The binder covers a strand edge, a neighbouring strand and nearby loops on a DUF971 domain-containing protein from Myxococcia. The structures and binding effects described here are computed estimates, untested by experiment.

Target sequence: MSDKQATEVRLDRDNGRVLITWDDESRLQYYLDDLRNQCPCASCQGHSPGEVEPPQVKGALLMNIAEVGNYALKFTWSDGHDTGIYTWSYLAKIGQPVIA

Starting 93-residue minibinder: PIVIIRLRFKSGRSFVVERPLSELAGDGHGSPRLFRLFRFLRRIIRKNGAKSLTVILPKKFSRRDKRRADRLARRFRRFAKRQRIRLLLIANN

The binder's fourth strand pairs with the target's backbone from Thr7 to Leu11. Each round mutates the best design so far, initially this starting binder, and is compared with it.

The binder's Leu88 rests against target Ala6, Thr7, Glu8, Glu67 and Trp88, while its Leu89 makes backbone hydrogen bonds with Thr7 and Val9. Would L88F+L89F be a gain or a loss for binding? A predicted loss. The pose shifts: Phe88 meets target Val9, Glu67, Leu73 and Trp88, and Phe89 pairs with Val9 and Leu11. The bulkier rings may not fit the original strand alignment.

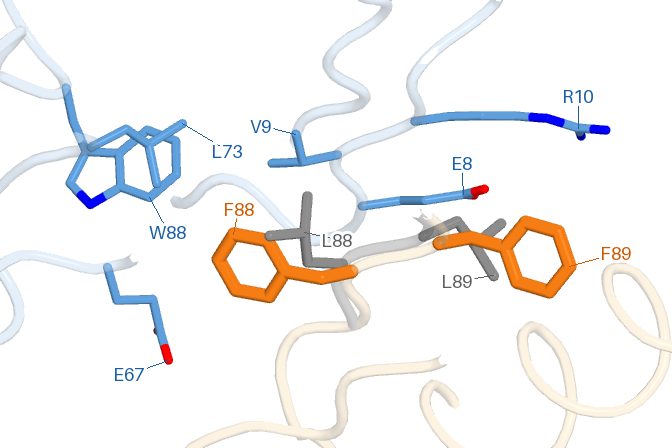
L88F+L89F near target Glu8, Val9, Arg10, Glu67 and Trp88, with the old binder overlaid on the new pose (old side chains gray, new orange, target blue). Throughout, dashed lines are the polar contacts of just the one model drawn; only those that persist from model to model count as bonds in the text.

Is binding gained or reduced with L89R alone, at that backbone-pairing leucine? Reduced, the prediction says. Arg89 keeps the pairing and forms a salt bridge with target Glu8, but the binder's Arg77 loses its own. The new bridge apparently just replaces another, though that hardly explains the decline.

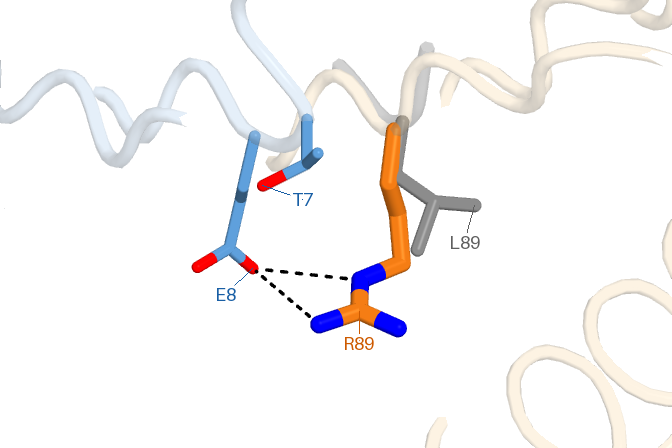
L89R beside target Thr7 and Glu8.

The binder's terminal Asn93 only grazes target Leu11 and Arg13. What is the binding consequence of N93Q? Essentially unaltered binding is predicted. Gln93 lies against target Arg10, Leu11 and Asp12 and pairs with Leu11's backbone, while the binder's Asn92 loses a hydrogen bond to Ile65. These changes may cancel, and the mutation is dropped.

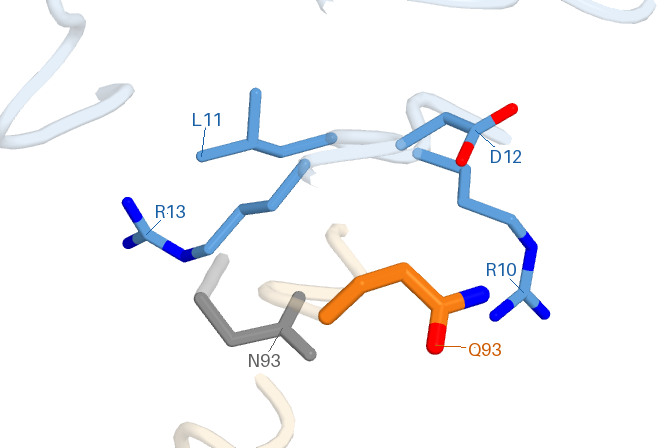
N93Q beside target Arg10, Leu11, Asp12 and Arg13.

Pro58, in a binder loop, has no lasting target contact. True or false: P58L would boost affinity? True, predicted affinity goes up, and the mutation is kept. Leu58 only brushes target Asn64 and Ile65, but the binder's Ile90 now reaches Val9, and its Lys59 no longer sits near the similarly charged Arg13. Removing the rigid proline may let the interface settle.

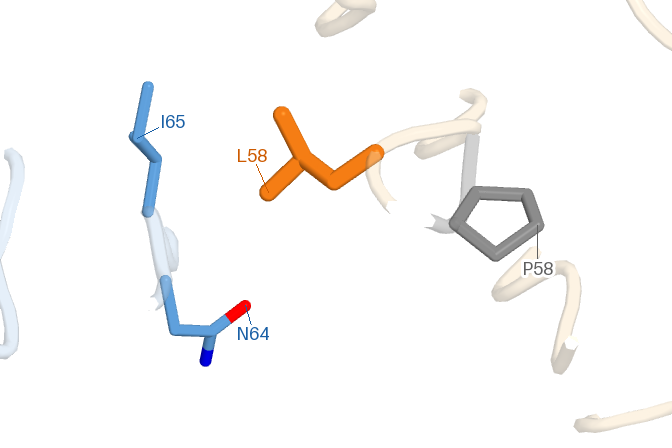
P58L near target Asn64 and Ile65, with the old binder overlaid on the new pose.

The binder's Arg6 bridges to target Glu67, its Arg86 engages Gln5 and Asp23, and its Asn93 now bonds to Arg10, Leu11 and Asp12. Following R6H+R86H+N93Y, how does the binder compare with the best design so far? It is predicted to bind worse. His6 loses contact, His86 stays by target Gln5 without the Asp23 salt bridge, and Tyr93 keeps only a hydrogen bond to Arg10. The combined loss of polar contacts may be responsible.

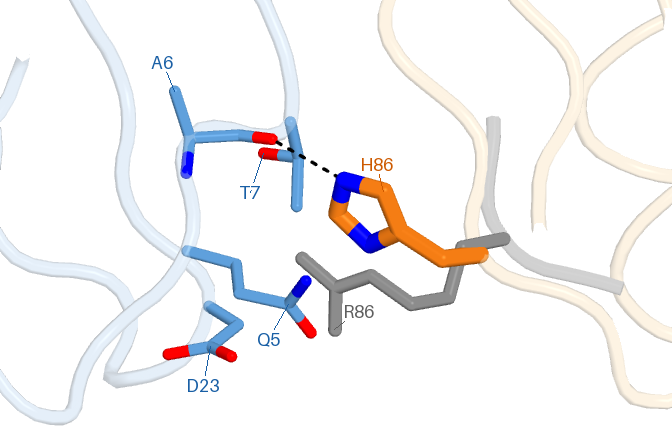
R86H beside target Gln5, Ala6, Thr7 and Asp23.

The binder's Ala91 pairs with the backbone of target Val9 and Leu11, while its loop residue Lys60 has no steady partner. Would K60M+A91D hurt binding? Yes, it's predicted to hurt. Met60 stays unengaged, and Asp91 keeps the pairing and leans on target Arg10. Aspartate is a poor strand former, which may outweigh the added contact.

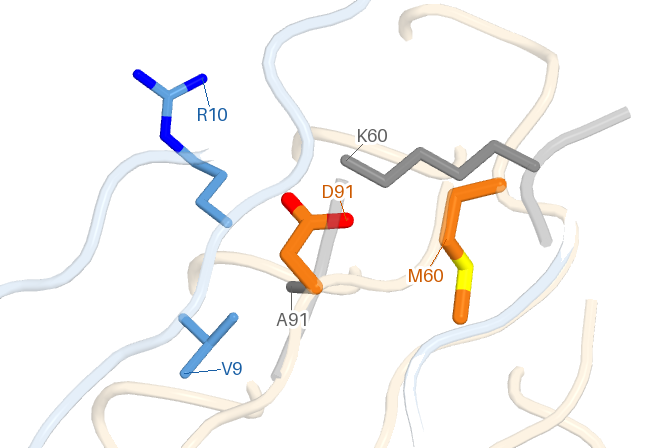
K60M+A91D, with target Val9 and Arg10.

At the end of the binder's fourth strand, Asn92 touches target Arg10 and Leu11, whereas Lys51 in its third strand makes no contact. Would K51I+N92E be a gain or a loss? A computed gain, and both mutations carry forward. Glu92 lies against target Leu11 and forms a salt bridge with Arg13. That charge match is the likeliest reason, although Ile51, still out of contact, could help stabilise its strand.

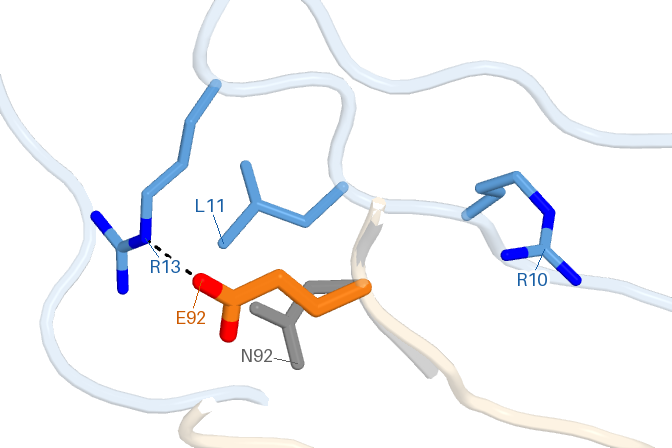
N92E beside target Arg10, Leu11 and Arg13.

The binder's Val3 is clear of the target, its Arg6 bridges to Glu67, and its Leu89 now also rests on Glu8. Is binding gained or reduced with V3I+R6K+L89R? Reduced, as modelled. Ile3 makes no contact and Lys6 preserves the bridge. Arg89 again takes target Glu8 from the binder's Arg77, and also approaches the positive Arg10. Since L89R fared worse alone, it is the main suspect.

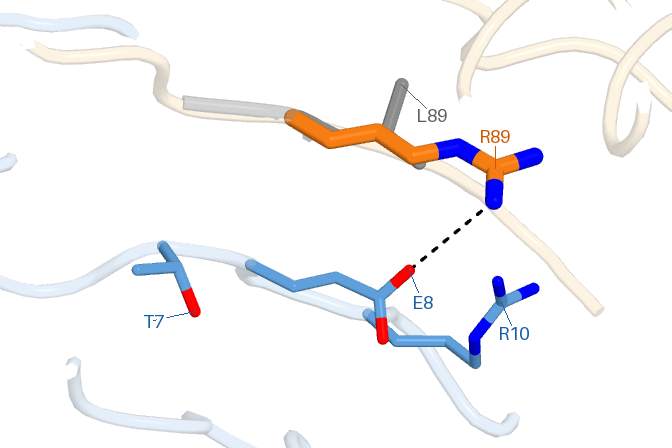
L89R beside target Thr7, Glu8 and Arg10.

What does R6T+A91D do to binding, given the binder's Arg6 bridge to target Glu67 and its Ala91 backbone pairing? Reduced binding is predicted. Thr6 loses contact, though the binder's Arg8 and Arg86 pick up Glu67. Asp91 bridges to target Arg10, but the binder's Glu92 leaves Leu11 and its Asn93 loses a hydrogen bond to Arg10. Aspartate may unsettle this end of the strand.

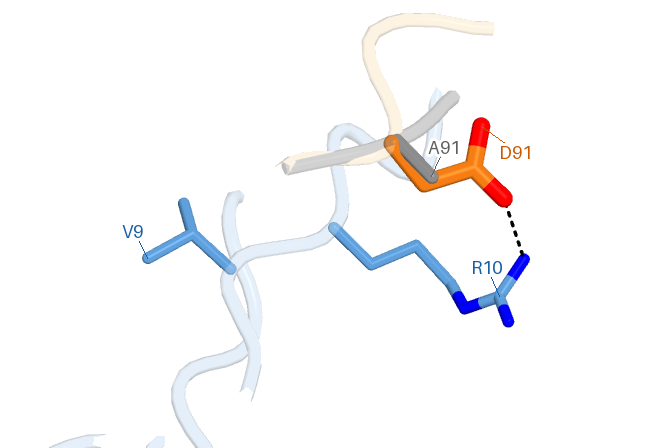
A91D beside target Val9 and Arg10.

The binder's Leu88 nestles by target Trp88, and its Glu92 bridges to Arg13. True or false: L88T+E92Y would boost affinity? False; predicted affinity falls sharply. No reliable bound arrangement emerges, so new contacts cannot be read. Losing a hydrophobic anchor and a charge pair together is a plausible cause.

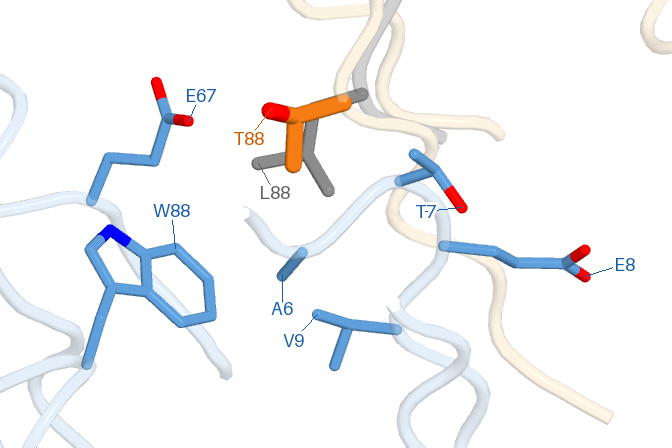
L88T, with target Ala6, Thr7, Glu8, Val9, Glu67 and Trp88.

The binder's helical Arg77 bridges to target Glu8, its Ile90 touches Val9 and Ile65, and its Ala91 pairs with the target strand. Following R77N+I90Y+A91N, how does it compare with the best design so far? It is predicted to bind far worse. Asn77 loses contact, Tyr90 extends to target Glu67 and Leu73, and Asn91 leans on Arg10. A bulky, partly polar ring may suit this hydrophobic spot poorly, and asparagine may weaken the strand.

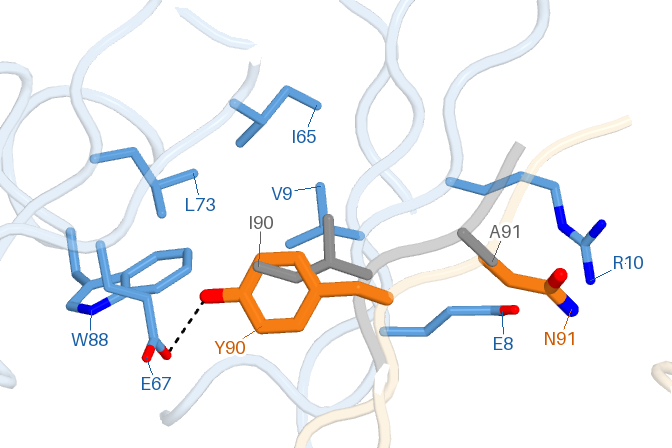
I90Y+A91N among target Glu8, Val9, Arg10, Ile65, Glu67 and Leu73.

Would I56V+L89V+E92Q hurt, where the binder's Ile56 has no contact, its Leu89 rests on target Glu8 and its Glu92 bridges to Arg13? Yes, it's expected to hurt. Both valines behave like their predecessors. Neutral Gln92 gives up the salt bridge and touches target Ile65, while the binder's Asn93 loses its pairing with Leu11. The missing charge probably contributes.

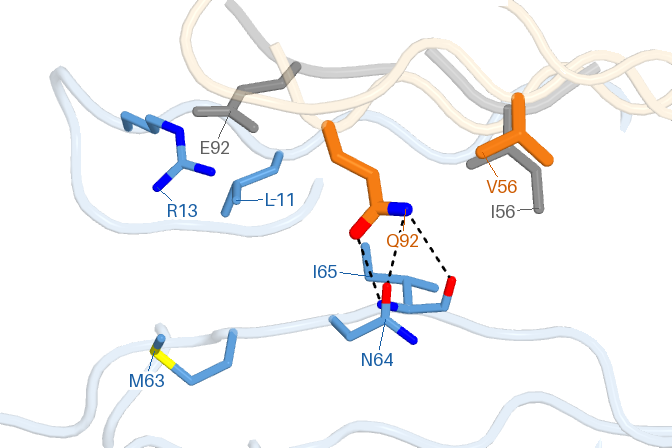
I56V+E92Q, with target Leu11, Arg13, Asn64 and Ile65.

The binder's Arg77 bridges to target Glu8, its Arg86 hydrogen-bonds to Gln5, and its Leu87 skims Ala6 and Thr7. Would R77D+R86S+L87H be a gain or a loss? Neither one, by prediction, so it is set aside. Asp77 loses contact, and Ser86 and His87 scarcely reach the target. Both arginine contacts appear dispensable, perhaps because water competes for exposed polar groups.

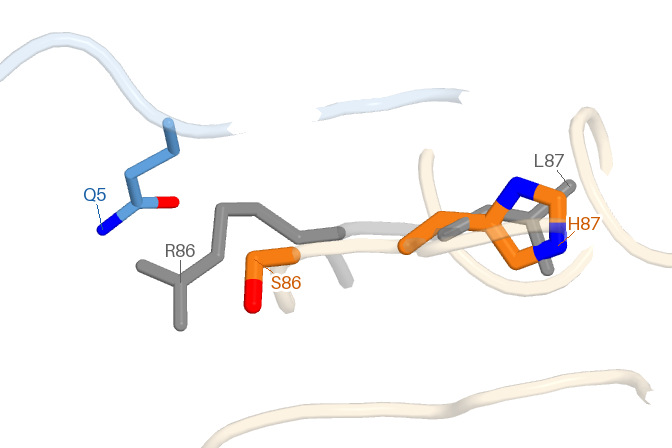
R86S+L87H near target Gln5.

The binder's Arg6 bridges to target Glu67, its helical Phe35 makes no contact, and its Leu87 is marginal. Is binding gained or reduced with R6K+F35N+L87F? Gained, in the prediction, and all three are kept. Each new residue behaves much like the old, while the binder's Asp70 acquires a salt bridge with target Arg10. That may help, but the contacts do not reveal which mutation matters.

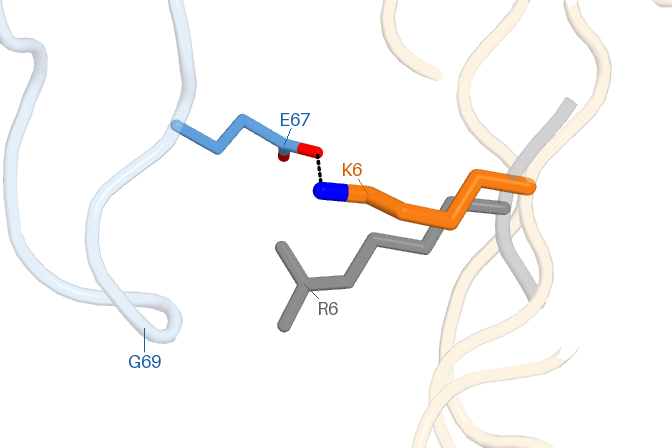
R6K near target Glu67 and Gly69.

The binder's Arg8 touches target Gly69 and Asn70, its Leu88 sits by Trp88, and its Ala91 pairs with Val9 and Leu11. What follows for binding from R8W+L88F+A91Q? Greatly reduced binding is predicted. Trp8 lies over target Glu67 and Gly69, Phe88 adds Val9, and Gln91 reaches Glu8 and Arg10. The binder's Asp70 and Arg77 both lose their salt bridges, suggesting that the larger side chains crowd the interface.

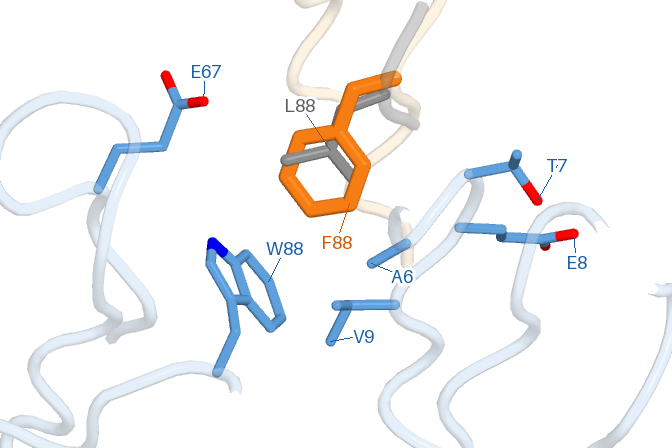
L88F among target Ala6, Thr7, Glu8, Val9, Glu67 and Trp88.

True or false: K6N, replacing the binder lysine that bridges to target Glu67, would boost affinity? False; predicted affinity stays about level, and lysine is retained. Asn6 hardly reaches Glu67, so this bridge seems to add little. Its loss alone is therefore unlikely to explain the R6H and R6T rounds.

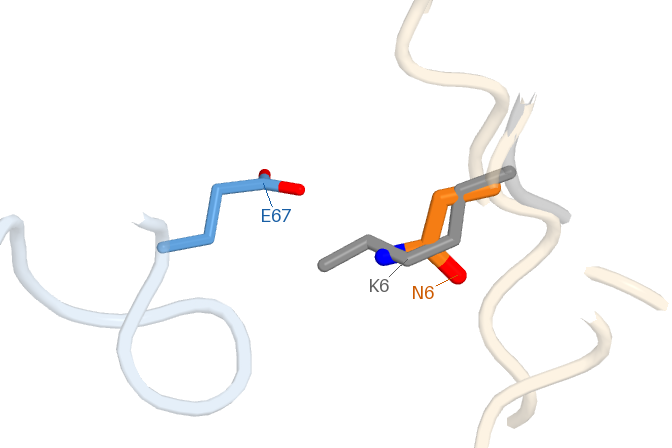
K6N near target Glu67.

The binder's Arg77 bridges to target Glu8, its Leu88 spans Ala6 to Glu8, Glu67 and Trp88, and its Asn93 hydrogen-bonds to Arg10. Following R77H+L88I+N93H, how does it compare with the best design so far? It is predicted to bind worse. His77 loses contact, Ile88 keeps only target Thr7 and Trp88, and His93 loses the Arg10 hydrogen bond while touching Leu19. Isoleucine branches nearer the backbone and may fill leucine's space less well.

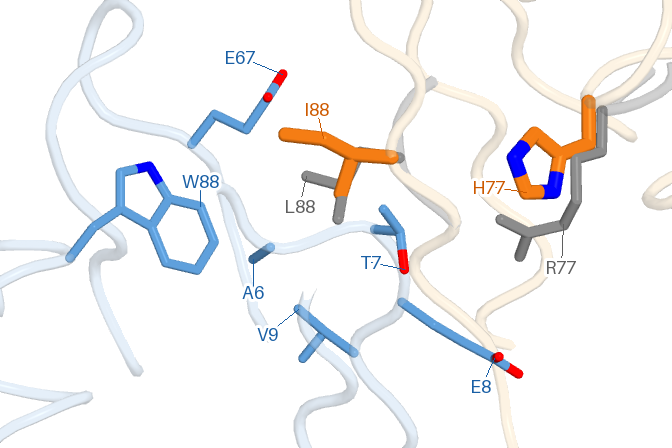
R77H+L88I, with target Ala6, Thr7, Glu8, Val9, Glu67 and Trp88.

The overall best design carries R6K+F35N+K51I+P58L+L87F+N92E. It is predicted to bind far better than the start, with a confidently modelled interface.

Its sequence: PIVIIKLRFKSGRSFVVERPLSELAGDGHGSPRLNRLFRFLRRIIRKNGAISLTVILLKKFSRRDKRRADRLARRFRRFAKRQRIRFLLIAEN

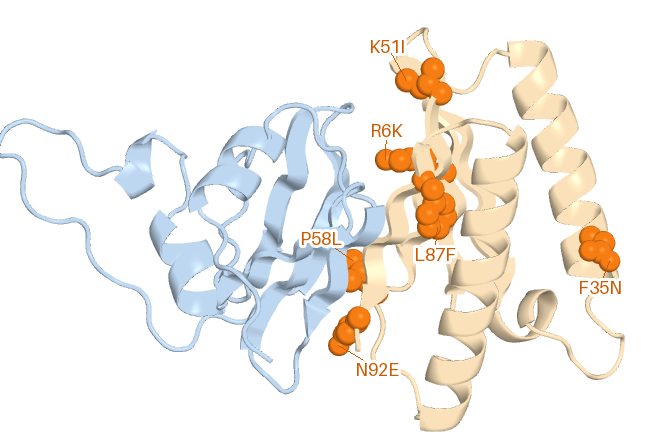
The final complex, with the target pale blue, the binder pale orange and side chains that differ from the start as orange spheres.

The predictions favor a binder strand whose positions 89, 91 and 93 pair with the target's backbone from Thr7 to Leu11. They favor leucine at binder position 88 beside target Trp88, leucine at 89, isoleucine at 90 against Ile65, and a small alanine at 91. Every round that altered these residues fared worse, although only L89R was tested alone. Leucine is preferred to proline at binder position 58, near target Ile65, and acidic side chains at 92 and 70 appear to suit target Arg13 and Arg10. The basic residues at binder positions 6, 77 and 86 seem more replaceable. The predictions argue against aromatic rings at 88 to 90, arginine at 89 and larger polar side chains at 91, even when these add contacts.